Designing a nanobody against a YdhG-like protein

A protein surface that mixes aromatic and aliphatic side chains with polar, charged loops poses a double problem: a binder has to cover the greasy parts without stripping water from polar groups that it cannot pair. The target here, a YdhG-like domain-containing protein from Bdellovibrio bacteriovorus, offered such a surface. Every structure below, and every gain, loss or tie, was estimated by computation and not measured.

The target sequence was: MSGKNAKVDAFIQSEKKWKEEVQLLRQIALDSGLSEDFKWSLPCYLHEDKNIAIIQNFKNSCALMFFQGSELKDSKKLLKSPGANSQSAKRFEFTSVADITKVKAAIRAYIKEAVKISEAEVKTQKKPAKMPALPAELKQALDKNKKLKAAFGKLTPGRQRLYLMHITSAKQAATRVSRVEKCIPRILQGLGLNDRP

The starting binder, a nanobody of 115 residues, was: QVQLQESGGGLVQAGGSLRLSCAASGSTVSDADPTWYRQAPGKQREWVATMASDGTILYASSVEGRFTLSRDNAKNTVYLQMNSLKPEDTAVYYCNLFGSNGDYWGQGTQVTVSS

Computed backbone of the complex, before any changes:
Amino acid sequence: MSGKNAKVDAFIQSEKKWKEEVQLLRQIALDSGLSEDFKWSLPCYLHEDKNIAIIQNFKNSCALMFFQGSELKDSKKLLKSPGANSQSAKRFEFTSVADITKVKAAIRAYIKEAVKISEAEVKTQKKPAKMPALPAELKQALDKNKKLKAAFGKLTPGRQRLYLMHITSAKQAATRVSRVEKCIPRILQGLGLNDRP
Amino acid sequence: QVQLQESGGGLVQAGGSLRLSCAASGSTVSDADPTWYRQAPGKQREWVATMASDGTILYASSVEGRFTLSRDNAKNTVYLQMNSLKPEDTAVYYCNLFGSNGDYWGQGTQVTVSS
């Protein structure tokens, strides 16, 4: 129950053909410790803000796709290429809950392997941008308004970072206050700085 | 100051091809997840294709096998090659960049596929 994304709930509710398959794949991903997001109108599963797997439904199958699929060992050849132009992604294609159940252990093992690959890639890359310090002007607004504080805390780290960068880039305190005031309605709606309502 | 300019739309007969371009300024396409969306009249905006930052390319099921997303980093430009076009592909196509610098959209380019 914790970690469920409301947009994924709606995606599942609207699904007519693959509802139970999506629910099972969702549960496997969450039980494996992945974070749930909704990207490109699809359920997407992350480790430390990096894409690991995504669920995509087709007319004749429900698919669980791994972003680093070509790097997985996949000794039993359970993964398929999504098409001629796919470079690294590979996917499971399922036609029933029974199909998923048969390979549940393999799905869990592939998720664990993909997480290790993702962690190795992060170590070989420069560290992601540091979260800016919380500016006094924003801290004051959050301390004064518990609803605002809760809404800001629910934003993804990336959305939080964009607000912090926007506010802290102002040299004058009055400008930082003005920027905080302009951001309040968007934060209360759960939006990032440049999100569309 | 990020700006996106789509081009390459137009009128084409079914079975034909078009190549859409999205030229970016003020941000780099390699630091973002370049994405195409489309919106037909009276319908909700529909995701078409994305290049994730790790180079993975995803396509909507309705266009897989017909559309190809690519990137030219030297020109800071993203392309959508659309082959075997169908009347159902008629829409305004929007380029989107989402990354650490924000979420940016172009103005859109009209694609019309006649039967």

Residues are numbered sequentially along each chain, not by an antibody scheme, and mutations always refer to the binder. Each round altered the best design so far, called the reference, and was compared with it.

Round 1 introduced T56F/I57S in CDR2 and S100L/G102Y in CDR3. The starting design had no reliable placement on the target, so the old residues had no known partners. With these mutations in place, the target was predicted to be engaged less well than by the reference. The variant could not be placed reliably either, leaving no contacts to explain the loss.

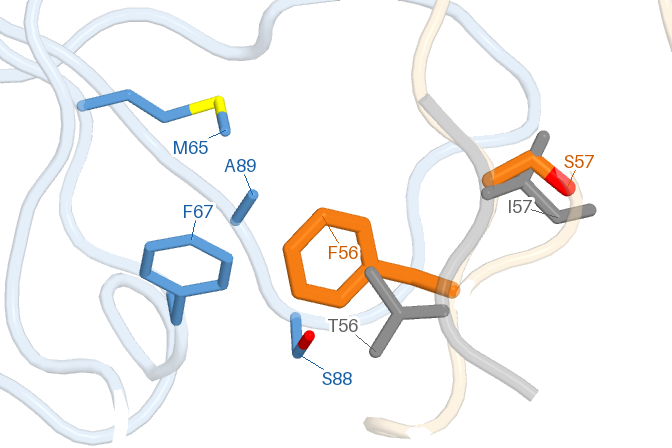
T56F/I57S near target Met65, Phe67, Ser88 and Ala89, with the old binder laid onto the new pose and, as in all close-ups, old side chains gray, new ones orange and target residues blue. Only one of the repeated predictions is pictured each time, with dashes for its possible hydrogen bonds; the text follows the consensus of the predictions, so the two can differ.

Round 2 tried I57T/L58A, shrinking two CDR2 hydrophobes whose partners were likewise unknown. Set against the reference, this variant was a weaker predicted binder. Its position remained uncertain, so the loss of nonpolar surface was only a possible cause.

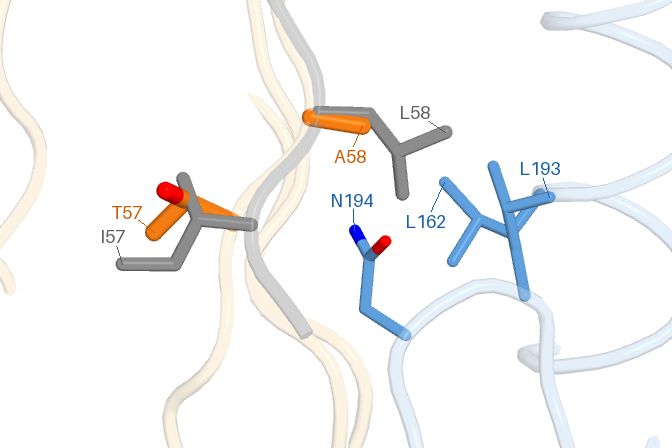
I57T/L58A overlaid near target Leu162, Leu193 and Asn194.

Round 3 made S100I alone, at a CDR3 serine with no assignable contacts. The mutation was computed to disfavor binding. Again no trustworthy complex emerged to show why, and the starting design remained the reference.

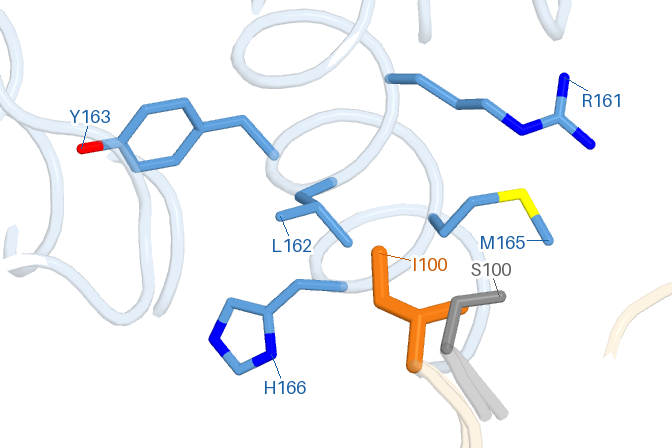
S100I overlaid near target Arg161, Leu162, Tyr163, Met165 and His166.

Round 4 made G55R, replacing a CDR2 glycine that had no known partner. The binder bearing G55R was predicted to engage the target more tightly than the reference did, and took its place. A credible complex now appeared, with Arg55 lying against target Gln87. The long side chain probably offered a foothold on this polar loop that glycine could not.

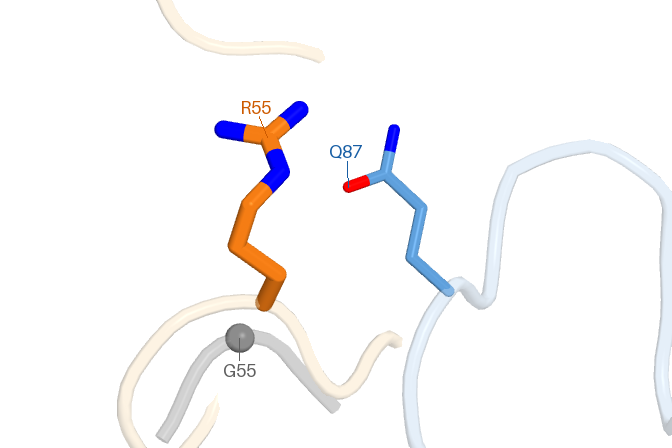
G55R overlaid beside target Gln87.

Round 5 made T56V in CDR2. The binder's Thr56 had rested on target Phe67 and Ala89 and formed hydrogen bonds to Ser88 and the Phe67 backbone. T56V left the nanobody a stronger predicted binder and was kept. Val56 retained the packing but gave up the hydrogen bonds, and Arg55 slipped off target Gln87. Valine is nearly threonine's shape, with a methyl for the hydroxyl, so this spot apparently valued nonpolar contact more. A buried hydrogen bond often only repays the cost of leaving water.

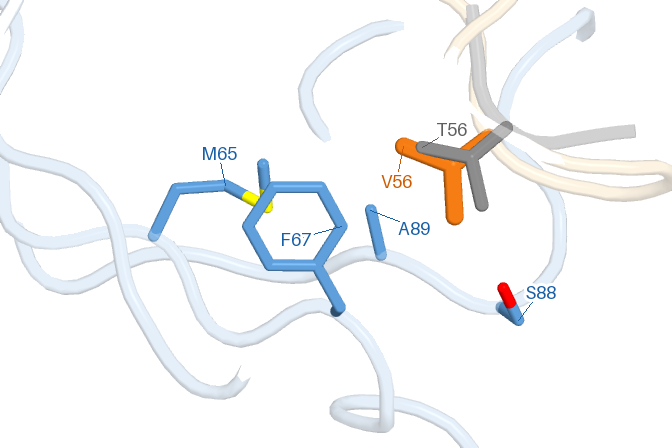
T56V overlaid among target Met65, Phe67, Ser88 and Ala89.

Round 6 made D33E in CDR1, where Asp33 only grazed target Trp40. The variant showed improved binding in the prediction and became the reference. The binder shifted, and Glu33 settled against Trp40. Since the charge was unchanged, the likely benefit was the reach of the extra methylene.

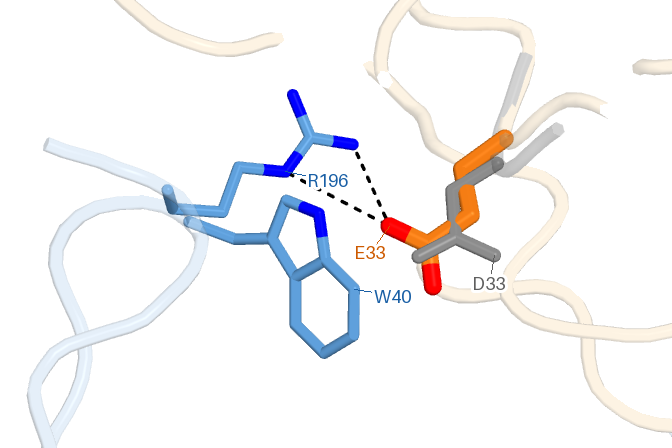
D33E with target Trp40 and Arg196.

Round 7 combined I57V/F98P. The binder's Ile57 had brushed target Asn85 and Ser86, while Phe98 in CDR3 had no lasting partner. With both in place, the target was predicted to be engaged better, and both were carried forward. Val57 made only glancing contact with target Met65, Asn85 and Ser86, and Pro98 made no stable contact. However, the binder moved, bringing its Gln5 onto target Arg196, its Ser25 onto Asn194, and its Ala24 backbone into a hydrogen bond with Asn194. The gain may have come from this repositioning, though neither mutation could be credited alone.

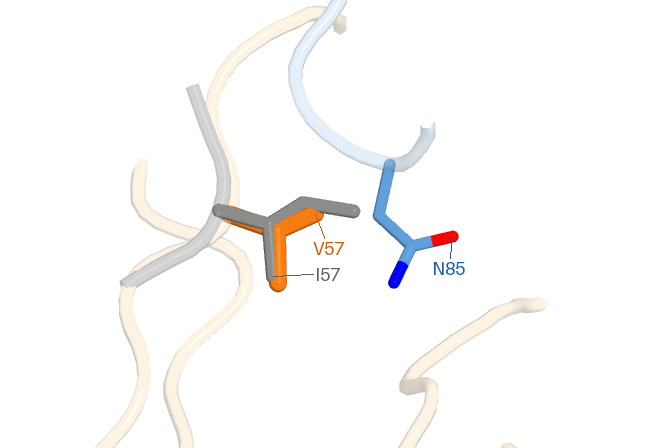
I57V overlaid beside target Asn85.

Round 8 made D54Q, at a CDR2 aspartate with no persistent target contact. Set against the reference, the variant was predicted to be an equivalent binder and was not adopted. The new glutamine also found no partner, which suggested that charge mattered little here.

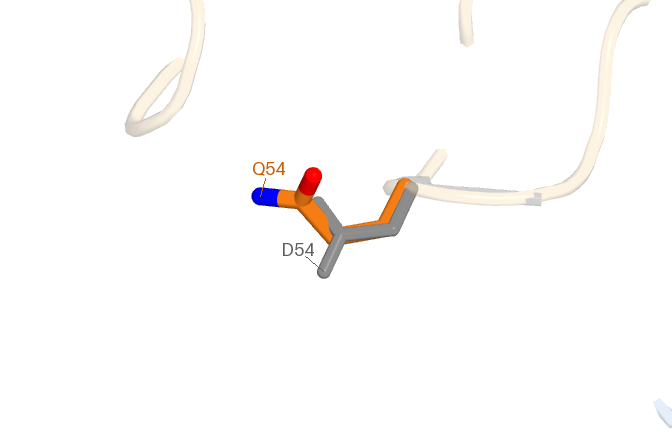
D54Q overlaid, with no target residue close enough to draw.

Round 9 made A52D in CDR2, where Ala52 sat against target Trp40 and Phe67. A52D was computed to disfavor binding and was dropped. Asp52 kept Phe67 but lost Trp40. The binder's Leu58 reached target Ile54, while a backbone hydrogen bond between its Arg55 and target Gln87 disappeared. A carboxylate pressed against aromatic rings probably paid for shedding water and received little in return.

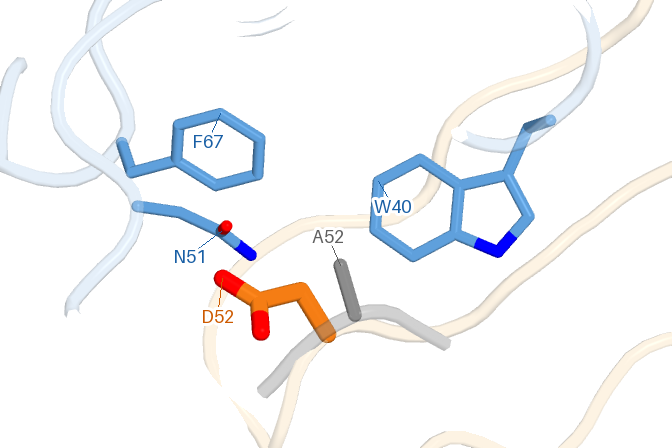
A52D with target Trp40, Asn51 and Phe67.

Round 10 combined E33L/T35V/T50S/V57I. Three of the old residues met target Trp40: Glu33 by packing, Thr35 lightly, and Thr50 by both packing and a hydrogen bond. Val57 skimmed target Met65, Asn85 and Ser86. The binder bearing this set was predicted to engage the target less tightly, and the reference stood. Ser50 preserved the threonine's interactions, but Leu33 and Val35 lost hold of Trp40, and Ile57 only brushed Ser86. New contacts, from binder Leu58 to target Ile54 and from binder Ser61 to the target Asn57 backbone, did not compensate. Thinner coverage of Trp40 was a plausible cause.

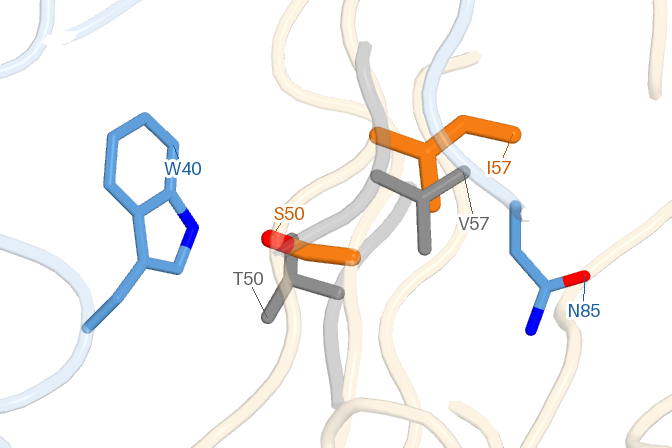
T50S/V57I with target Trp40 and Asn85.

Round 11 made V57T, at the valine that lightly touched target Met65, Asn85 and Ser86. It left the nanobody an equally good predicted binder and was not kept. Thr57 had no stable contact, and the backbone hydrogen bond from binder Arg55 to target Gln87 was lost, so neither interaction seemed essential. The valine and threonine exchange that had mattered at position 56 made little difference one residue along.

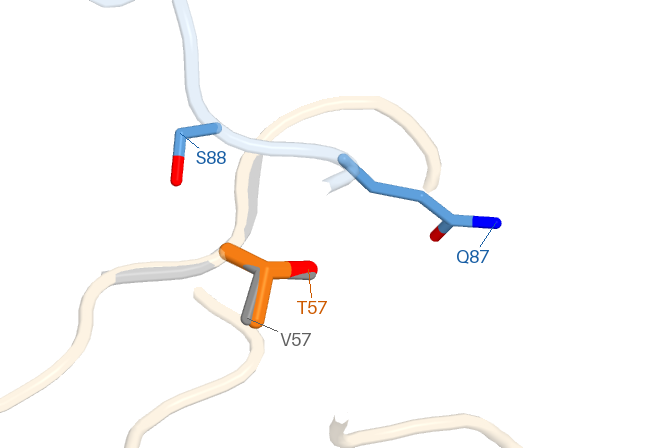
V57T overlaid near target Gln87 and Ser88.

Round 12 paired T28W/Y59Q. Thr28 in CDR1 had lain against target Leu162. Tyr59 in CDR2 had packed against and hydrogen-bonded to target Asn85, while its backbone bonded to target Gln56. The variant showed essentially unchanged predicted binding, and the reference stayed. Trp28 found no partner, and Gln59 kept only the backbone bond. As the binder shifted, its Gln5, Ala24 and Ser25 contacts vanished, but Glu33 formed a salt bridge with target Lys39, and Val57 gained packing on Asn85 and a backbone hydrogen bond to Ser86. Gains and losses apparently cancelled.

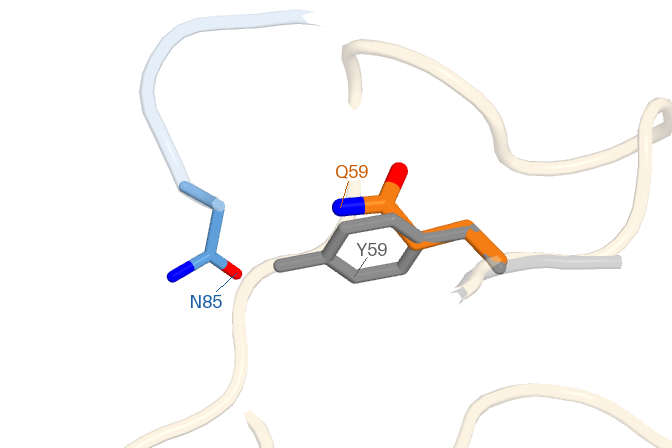
Y59Q beside target Asn85.

Round 13 combined L58I/P98F/N101R/D103N. The binder's Leu58 had packed against target Trp40, Met65 and Phe67, whereas the three CDR3 residues had no lasting contacts. With these mutations in place, the target was predicted to be engaged better, and all four entered the reference. Ile58 added target Ile54 to the leucine's partners. The restored Phe98 lay across target Asn194, Asp195 and Arg196, Asn103 met Asn194, and Arg101 remained free. The binder shifted, losing the Gln5, Ala24 and Ser25 contacts, while its Ser61 hydrogen-bonded to target Gln56 and the Asn57 backbone. Fuller hydrophobic packing and CDR3's hold on the target's C-terminal tail probably helped, but this round could not separate them.

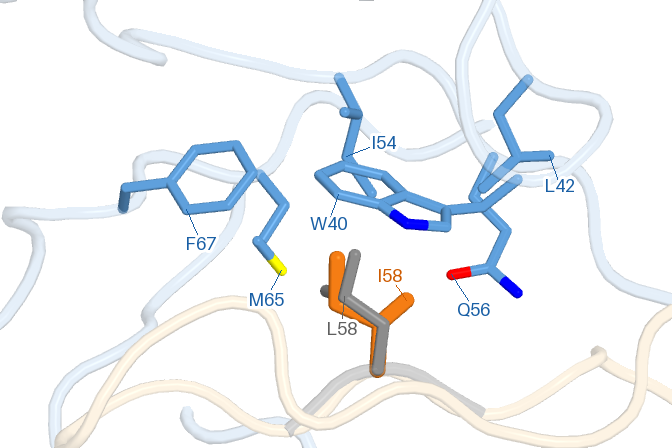
L58I overlaid among target Trp40, Leu42, Ile54, Gln56, Met65 and Phe67.

Round 14 tried A52P/D54P/F98K/G99N. Ala52 had rested on target Trp40 and Phe98 on the tail, while the binder's Asp54 and Gly99 had no regular partners. Set against the reference, the variant was an equivalent predicted binder and was set aside. Pro52 packed against both Trp40 and Phe67, consistent with a preference for compact nonpolar residues there. Pro54, Lys98 and Asn99 made no stable contacts. Binder Tyr59 gained target Gly83 and Ala84, and binder Glu64 also reached Gly83, perhaps offsetting the loss of the phenylalanine.

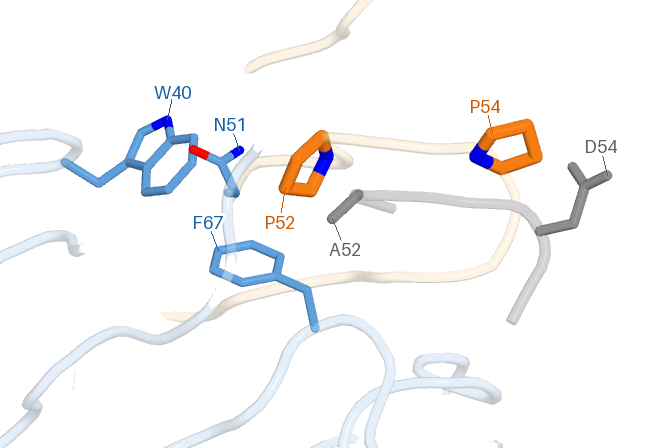
A52P/D54P with target Trp40, Asn51 and Phe67.

Round 15 made N103Y, at the CDR3 asparagine lying against target Asn194. The mutation was computed to disfavor binding strongly and was rejected. Tyr103 held no contact, and the binder moved. The ring was probably too bulky for the space that the small amide had occupied.

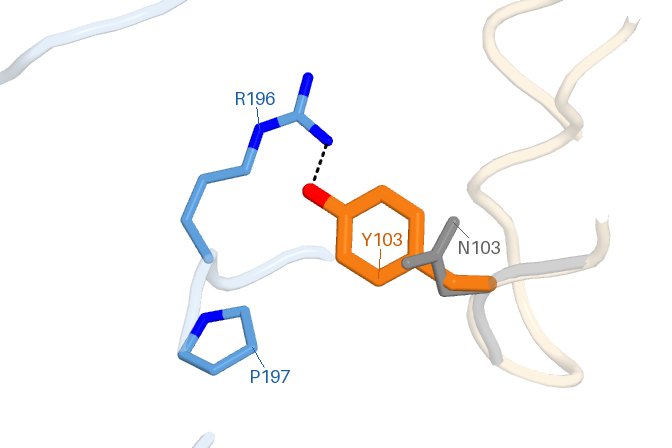
N103Y overlaid near target Arg196 and Pro197.

Round 16 paired Y59R/G99P. Tyr59 had a backbone hydrogen bond to target Gln56, and Gly99 had no steady partner. The binder bearing both was predicted to engage the target far less tightly and was discarded. Arg59 kept that bond and added others to the backbone of target Pro82 and Ala84, and binder Thr68 also bonded to the Ala84 backbone. But Pro99 made no contact, the binder shifted, and Phe98 came off target Asn194. Proline may have distorted CDR3, although the arginine could also have been responsible. Extra hydrogen bonds did not guarantee a better design.

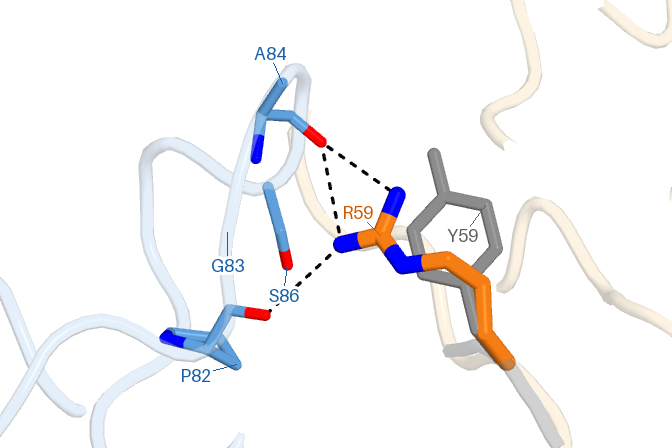
Y59R overlaid near target Pro82, Gly83, Ala84 and Ser86.

Round 17 made N103D, returning the asparagine on target Asn194 to its original aspartate. This left the nanobody a weaker predicted binder, so the asparagine stayed. Asp103 lost the contact despite its similar size, possibly because its charge was unwelcome near target Asp195. Together with the tyrosine result, this pointed to a small, neutral side chain, and it supported a real contribution from D103N in round 13.

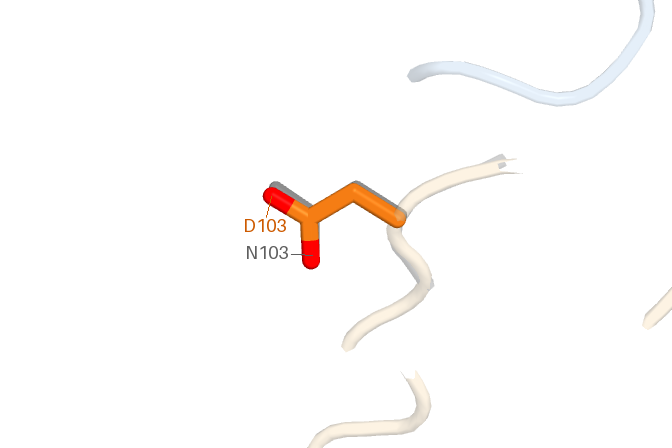
N103D overlaid, with no target residue close enough to draw.

Round 18 paired R55P/F98Y. By now Arg55 formed a salt bridge with target Glu71 and lay against Ser88, while Phe98 covered target Asn194, Asp195 and Arg196. The variant showed greatly reduced predicted binding and was not kept. Pro55 packed against target Gln87 and Ser88 but could not replace the salt bridge, Tyr98 only grazed Asn194, and binder Ser61 lost its hydrogen bond to target Gln56. Because losing Phe98 had been tolerated in round 14, the missing arginine was the likelier cause, though this was not tested alone.

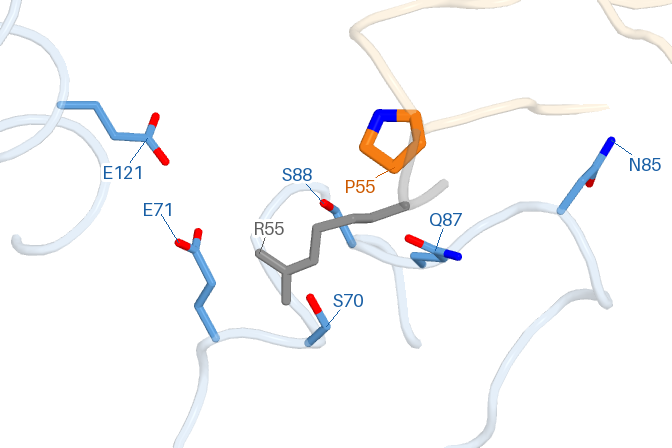
R55P overlaid near target Ser70, Glu71, Asn85, Gln87, Ser88 and Glu121.

The best design overall was the one from round 13, carrying D33E/G55R/T56V/I57V/L58I/N101R/D103N. It was predicted to bind far better than the start, with a confidently modelled interface.

Its sequence was: QVQLQESGGGLVQAGGSLRLSCAASGSTVSDAEPTWYRQAPGKQREWVATMASDRVVIYASSVEGRFTLSRDNAKNTVYLQMNSLKPEDTAVYYCNLFGSRGNYWGQGTQVTVSS

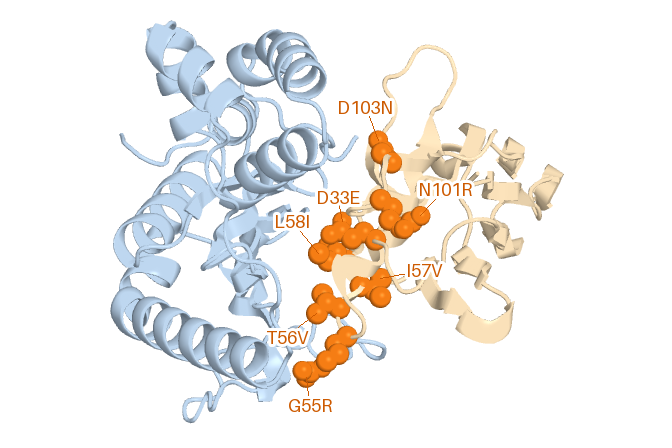
The final complex, with the target pale blue, the binder pale orange and the side chains that differ from the start as orange spheres.

The predictions favored, first, close coverage of the target's hydrophobic patch of Trp40, Leu42, Ile54, Met65 and Phe67. The binder's Trp47, Thr50 and Ala52 surrounded Trp40, Val56 lay on Phe67, and Ile58 spanned most of the patch. Positions 52, 56 and 58 were best served by compact nonpolar side chains.

Around that core, they favored polar residues long enough to reach a partner. Binder Glu33 hydrogen-bonded to target Trp40 and paired with Arg196, Arg55 paired with target Glu71, and framework Glu64 paired with target Arg91. Binder Ser61 and the Tyr59 backbone bonded to target Gln56. At the target's tail, a small neutral amide was preferred at binder position 103, with Phe98 alongside and framework Tyr37 and Trp105 against target Pro197. Binder positions 54 and 57 appeared more tolerant.

The predictions argued against a carboxylate at position 52, and against aspartate or a bulky ring at 103. Less certainly, since these changes came with others, they also discouraged giving up Glu33 or Arg55, or combining arginine at 59 with proline at 99.